User: An exposed-looking phenylalanine sits between a proline and an alanine in this target, an MD-2-related lipid-recognition domain-containing protein from Myida. How does my antibody Fv meet that region?

Target: MYKNCGPDSIKYISMDPCEIEPCVFTKGENVSVTIDFTTNSTVTDVQAKVYGEVAGVFVPFALPNPDGCQGCDLTCPLGAGEQSYTNTFPVLAIYPEIKVVVKWELLDQDSNTLVCFEFPMQITESAGNIY

Starting Fv: VH: DVQLQESGPSLVKPSQTLSLTCSVTGDSISSGFWSWIRKFPGNRLEYMGFVSSDENIYYNPSLKSRISITRDTSKNQYYLDLNSVTTEDTATYYCANLNSFYWGQGTLVTVSA VL: DIVLTQSPATLSVTPGNSVSLSCRASQSINYILHWYQQKSHESPRLLIKYADELESGIPSRFSGSGSGTDFTLSINSVETEDFGMYFCQQLVFFVATFGGGTKLEIK

Predicted structure:
């Protein structure tokens, strides 16, 4: 489940691991986000900007790979049509164990919004840290 | 026009609890994140944790067993309690809103027998 | 975890000369890096936010650059009021990490 904050371009979103909201991500594991969306024109650049929102405040998240044209299953330039974006990133130990709403944007070369969505998630401690 | 001001004792004995207050004016602590940071002798800065209005709390793992950060929205204040202090807790303590780049002036707390 | 390494630890300069201070992150933090100045007995003063945005009221002789892991604070024509400590700071997902600082002093 997600909330659209941009154009009506999203066909499907999946997050792994996340079958049930709120998504629970464990420190030390990787998270994959896949976004199936449509474009209406030629797109030469895709940049991801991700934010966490808690208590009414958005804080930028340093996504390790913000370049959607490199290693995210897109072939840039994109023509008009159906596109599928995938990004994988680690859940770092420094992240607080909090409940947060994530906002994920994909922007084109002119900083126009291609995709914007929000979803709730929670970060938890690694189960393997207890010995 | 946002101002943060630390207050509390400047001297605390080992094994006691260090308790500080941050008074906030010009903004409401009913939203956002409100942090404590300390600077040790030798200029090393350590992020201690935050409290927010939606029950999110973060404590630095190195302090987790000893630290408590709480708030009182009716007074527009938030608090630091650090239990079982030692001389290694001697530092200048700051309250801050790091998302908006506001810092208090800092208060030196010395832990000494 | 994210470690910020500042170099050099101490930088001696004659007023009027220009300097550059380095901050390296142990992993990419994109542009989410801030620079502060701190003089003795004062709170940190924000100079540069988000790698290259000069804070209002800060002299234009200060500038920031870099992205990813390598960041630079530049001071053109250092003035006597510029001597003091300089810290870089990142804020990843509501938790801050600070560099060890660079002391700027008169040569």
């Amino acid at each position: 489940m997600y909330k659209n904050c941009g154009p009506d371009s999203i066909k499907y979103i999946s997050m792994d691991p996340c079958e049930i909201e709120p998504c629970v991500f464990t420190k030390g594991e990787n998270v994959s986000v896949t976004i199936d969306f449509t474009t209406n024109s030629t797109v030469t650049d895709v940049q991801a900007k991700v934010y966490g929102e808690v208590a009414g405040v958005f804080v930028p998240f340093a996504l390790p790979n913000p370049d959607g044209c490199q290693g995210c299953d897109l072939t840039c330039p994109l023509g008009a049509g159906e596109q599928s974006y995938t990004n994988t990133f680690p859940v770092l130990a420094i992240y607080p164990e909090i409940k947060v709403v994530v906002k994920w944007e994909l922007l084109d070369q002119d900083s126009n919004t291609l995709v914007c969505f929000e979803f709730p998630m929670q970060i938890t401690e690694s189960a393997g840290n207890i010995y | 026009d946002v101002q943060l001001q630390e207050s509390g004792p400047s001297l605390v004995k080992p094994s006691q609890t260090l308790s500080l207050t941050c008074s906030v004016t010009g903004d409401s602590i009913s939203s956002g994140f409100w942090s404590w940071i300390r600077k040790f002798p030798g200029n090393r800065l350590e992020y201690m944790g935050f409290v927010s209005s939606d029950e999110n709390i973060y404590y630095n793992p190195s302090l987790k067993s000893r630290i408590s950060i709480t708030r009182d929205t009716s007074k527009n204040q938030y608090y630091l309690d650090l239990n079982s202090v030692t001389t290694e807790d001697t530092a200048t303590y700051y309250c801050a809103n790091l998302n908006s780049f506001y810092w208090g002036q800092g208060t030196l707390v010395t832990v000494s027998a | 975890d994210i470690v910020l390494t500042q170099s050099p630890a101490t930088l001696s300069v004659t007023p009027g000369n220009s300097v550059s201070l380095s901050c390296r992150a142990s992993q990419s933090i994109n542009y989410i890096l801030h620079w502060y100045q701190q003089k003795s007995h004062e709170s940190p003063r924000l100079l540069i936010k988000y790698a290259d945005e000069l804070e209002s009221g800060i002299p234009s002789r200060f500038s920031g650059s870099g992205s990813g892991t390598d960041f630079t604070l530049s001071i053109n024509s250092v003035e006597t009021e510029d001597f003091g400590m300089y810290f870089c700071q990142q804020l990843v997902f509501f938790v801050a990490t600070f560099g060890g600082g660079t002391k700027l002093e008169i040569k």

Expert: All structures and binding effects here are computed predictions, not laboratory measurements. Numbering is sequential along each chain, with HC and LC marking the antibody's heavy and light chains.

That phenylalanine, target F61, lies in a largely hydrophobic patch of strands and loops, where it meets LC I32 and LC F93. Nearby, LC F94 rests against target G52, V54, V59, I98 and V100. HC G32 and HC D54 hydrogen-bond to the backbone of target A55, and HC N56 to that of target K99. Each variant is compared with the reference, meaning the best design so far.

User: Does LC N30H sacrifice binding strength?

Expert: Yes, a great deal of predicted strength is sacrificed. The asparagine in CDR-L1 lies against target A62, whereas the histidine variant has no reliable placement on the target. The ring may be too bulky, though there are no new contacts to confirm that.

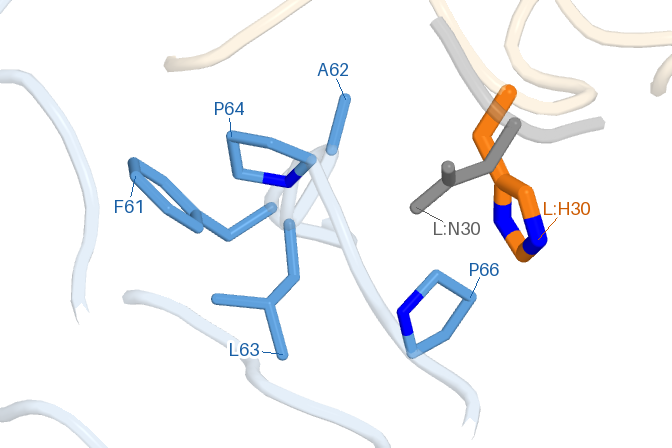
LC N30H, with the old side chain in gray, the new one in orange, and target residues including F61, A62 and L63 in blue. Throughout, dashed lines are the polar contacts of just the one model drawn; the discussion ignores those that don't recur across predictions.

User: Does LC N30W undermine what the reference already does well?

Expert: Yes, it severely undermines predicted binding. Tryptophan is larger still, and the contact with target A62 again gives way to an uncertain binding arrangement. This suggests limited room beside that target loop.

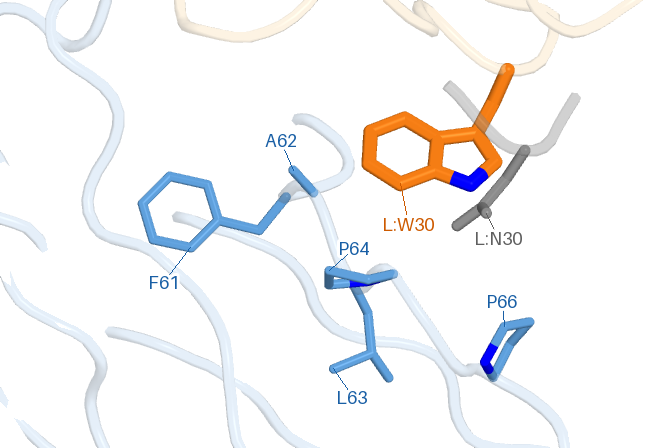
LC N30W beside target F61, A62, L63, P64 and P66.

User: Would HC Y58E tighten or loosen the grip on the target?

Expert: Loosen it greatly, according to the prediction. This CDR-H2 tyrosine leans on target P96, and with glutamate no dependable complex emerges. Aromatic rings pair well with proline, so a charged carboxylate is probably a poor substitute.

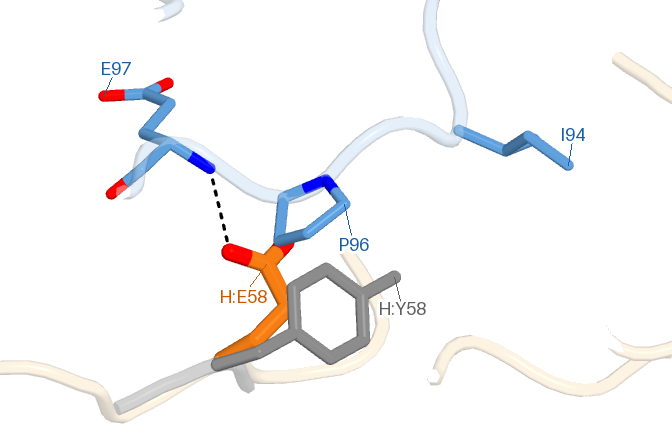
HC Y58E near target I94, P96 and E97.

User: Does LC V95I cost binding strength?

Expert: Yes, predicted strength falls. Valine in CDR-L3 touches target I94 and P96, while isoleucine keeps only P96. Both are branched and hydrophobic, so the difference may come down to shape.

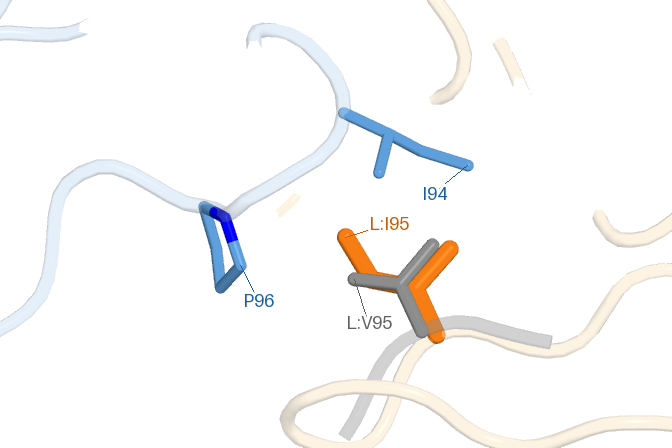
LC V95I with target I94 and P96.

User: Does HC S31R undermine the reference's hold?

Expert: No, it is predicted to build on it, and this variant becomes the reference. The CDR-H1 serine only grazes target A55, and arginine brushes target G56 and V57 as well. Its longer reach may help, but such light contacts don't fully explain the gain.

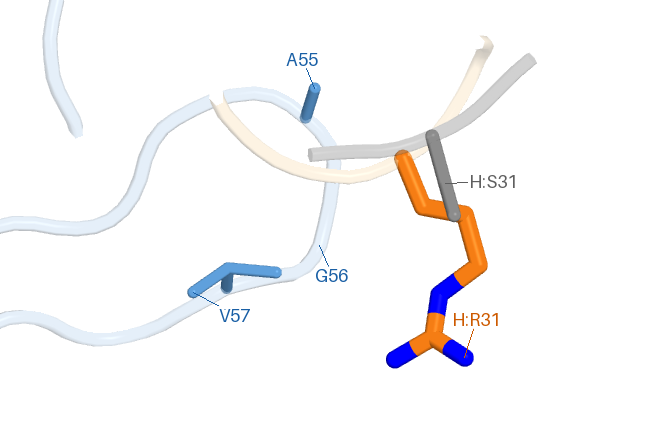
HC S31R beside target A55, G56 and V57.

User: With that arginine in place, would LC Q90F tighten or loosen the grip?

Expert: Loosen it, in the model. Neither residue at this CDR-L3 position keeps steady contact with the target. Elsewhere, HC N99 picks up target V57 and LC F94 picks up target E53, while LC N30 loses a hydrogen bond that the reference makes to the backbone of target L63. The ring may act indirectly by shifting the loops.

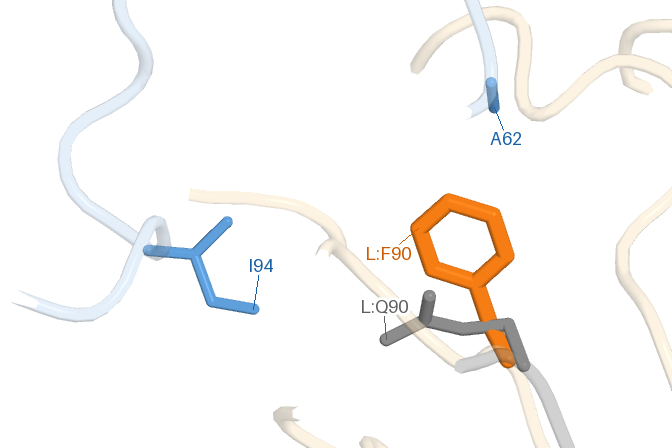
LC Q90F shown with target A62 and I94.

User: Does LC F93Y sacrifice binding strength?

Expert: Yes, the predicted loss is large. In the reference, this CDR-L3 phenylalanine nestles among target F61, Y95, P96, V100 and I123. With tyrosine, the Fv cannot be placed with confidence. The only addition is a hydroxyl, which plausibly lacks room or a hydrogen-bond partner in these nonpolar surroundings.

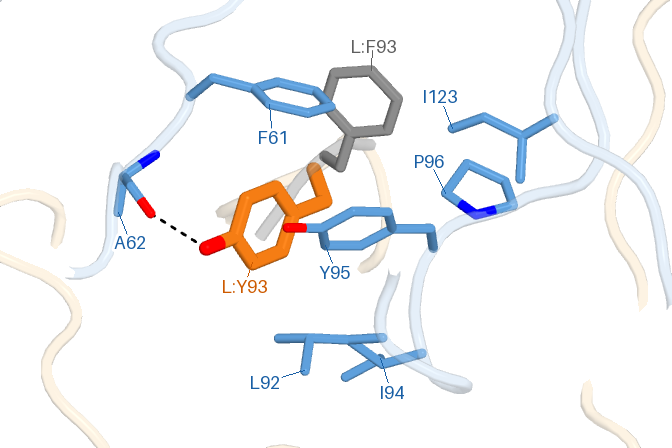
LC F93Y among target residues including F61, Y95, P96 and I123.

User: Does HC F50M undermine what the reference does well?

Expert: Yes, it badly undermines modelled binding. The CDR-H2 phenylalanine sits against target P96, but methionine makes no lasting contact. HC Y58 also loses target P96, HC N99 loses target V59, and LC F94 loses target G52, although HC F33 gains target V54. The rigid ring may therefore support its neighbours as well as touching the proline.

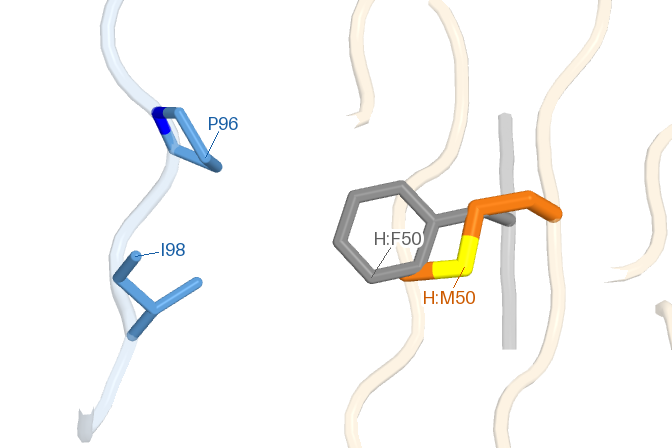
HC F50M near target P96 and I98.

User: Would LC N30S tighten or loosen the grip?

Expert: Neither, likely: predicted binding is about the same, so the reference keeps asparagine. Serine retains the contact with target A62 but drops the hydrogen bond to target L63. That bond seems dispensable, and given the histidine and tryptophan results, small size probably matters more.

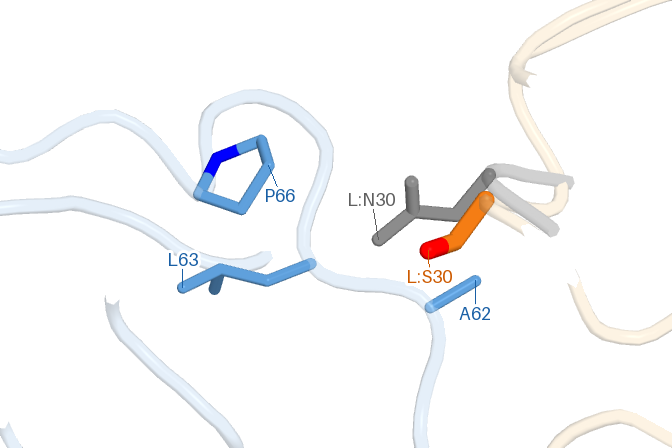
LC N30S beside target A62, L63 and P66.

User: Does HC E55K give up binding strength?

Expert: Yes, binding is expected to weaken. Neither glutamate nor lysine at this CDR-H2 position steadily touches the target. LC L91 gains target V59 and LC F94 gains target E53, so the contacts don't explain the loss. One possibility is that the charge reversal is unfavorable near target K99.

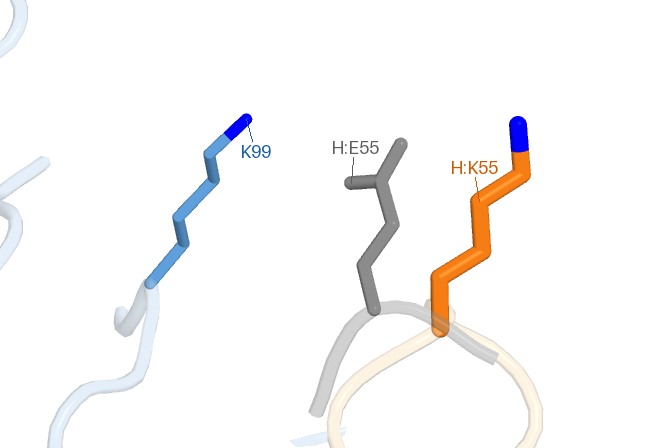
HC E55K shown with target K99.

User: Does HC N99S undermine the reference's fit?

Expert: No, it improves predicted binding, and the mutation joins HC S31R in the new reference. The CDR-H3 asparagine presses on target V59, whereas serine only skims target V57 and V59. Meanwhile, LC L91 comes into contact with target V59. A smaller polar side chain may let this hydrophobic stretch settle more comfortably between the chains.

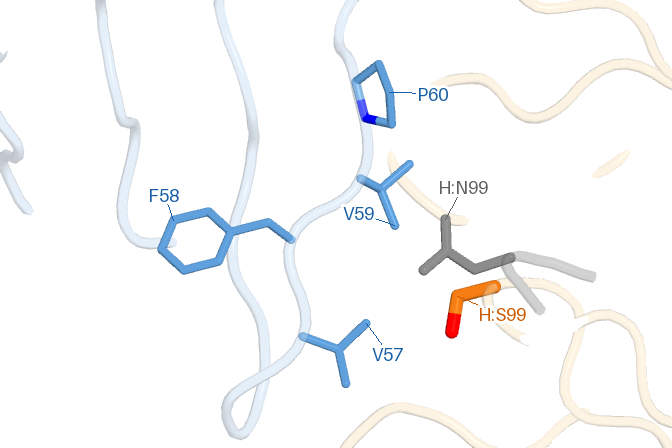
HC N99S beside target V57, F58, V59 and P60.

User: On this new reference, would LC N30W tighten or loosen the grip?

Expert: Loosen it sharply, as predicted before. This time tryptophan has a modelled position against target K49 and A62, without asparagine's hydrogen bond to target L63. Serine lost that bond at no clear cost, so bulk remains the likelier problem. Reaching an additional target residue does not guarantee a better fit.

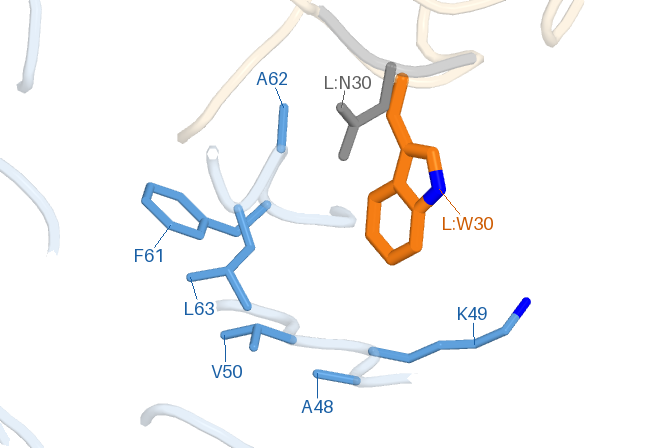
LC N30W with target residues including K49, A62 and L63.

User: Does LC F93I sacrifice binding strength?

Expert: Yes, computed strength drops. Isoleucine keeps phenylalanine's contacts with target F61, Y95 and P96 but no longer reaches target I123. Together with the tyrosine result, this suggests that the pocket needs both the ring's reach and its nonpolar tip.

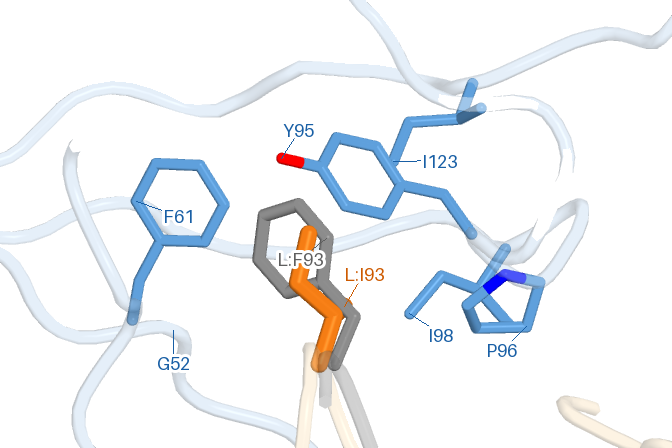
LC F93I among target residues including F61, Y95, P96 and I123.

User: Does HC S30L undermine what the reference already does well?

Expert: No, it is predicted to keep pace, and the mutation is not carried forward. Serine and leucine at this CDR-H1 position both make only glancing contact with target A55. LC V95 gains a contact with target I94, without evident benefit.

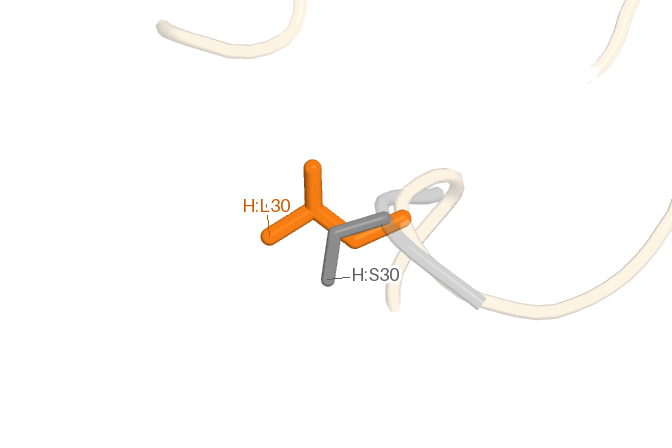
HC S30L, with no target residue close enough to be drawn.

User: Which design is best overall?

Expert: The one carrying HC S31R and HC N99S. It is predicted to bind far better than the starting Fv, with moderate confidence in the modelled interface.

Final Fv: VH: DVQLQESGPSLVKPSQTLSLTCSVTGDSISRGFWSWIRKFPGNRLEYMGFVSSDENIYYNPSLKSRISITRDTSKNQYYLDLNSVTTEDTATYYCANLSSFYWGQGTLVTVSA VL: DIVLTQSPATLSVTPGNSVSLSCRASQSINYILHWYQQKSHESPRLLIKYADELESGIPSRFSGSGSGTDFTLSINSVETEDFGMYFCQQLVFFVATFGGGTKLEIK

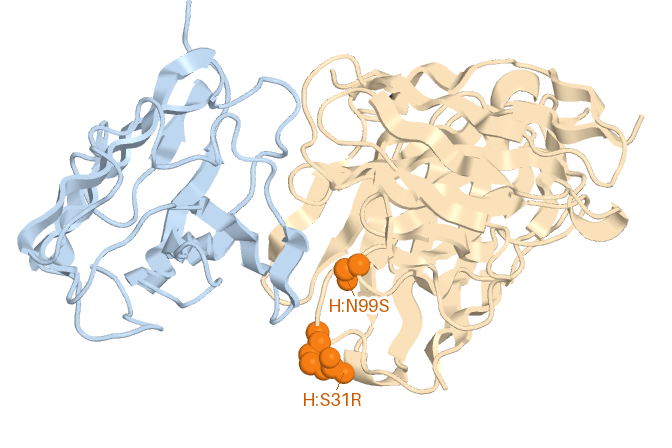
The whole final complex, with the target in pale blue, the Fv in pale orange, and the HC S31R and HC N99S side chains as orange spheres.

User: What does this target want from a binder?

Expert: The predictions favor a closely fitted aromatic core. LC F93 meets target F61, Y95, P96 and I123, and the rings of HC F50 and HC Y58 are worth keeping near target P96. LC F94 and LC I32 cover more of the hydrophobic patch, while HC G32, D54 and N56 hydrogen-bond to the target's backbone, though no mutation tests these positions.

Around that core, the predictions favor a small residue such as asparagine or serine at LC 30, valine at LC 95, arginine at HC 31 and serine at HC 99. They argue against bulky rings at LC 30 or LC 90, tyrosine or isoleucine at LC 93, isoleucine at LC 95, lysine at HC 55, and giving up the ring at HC 50 or HC 58.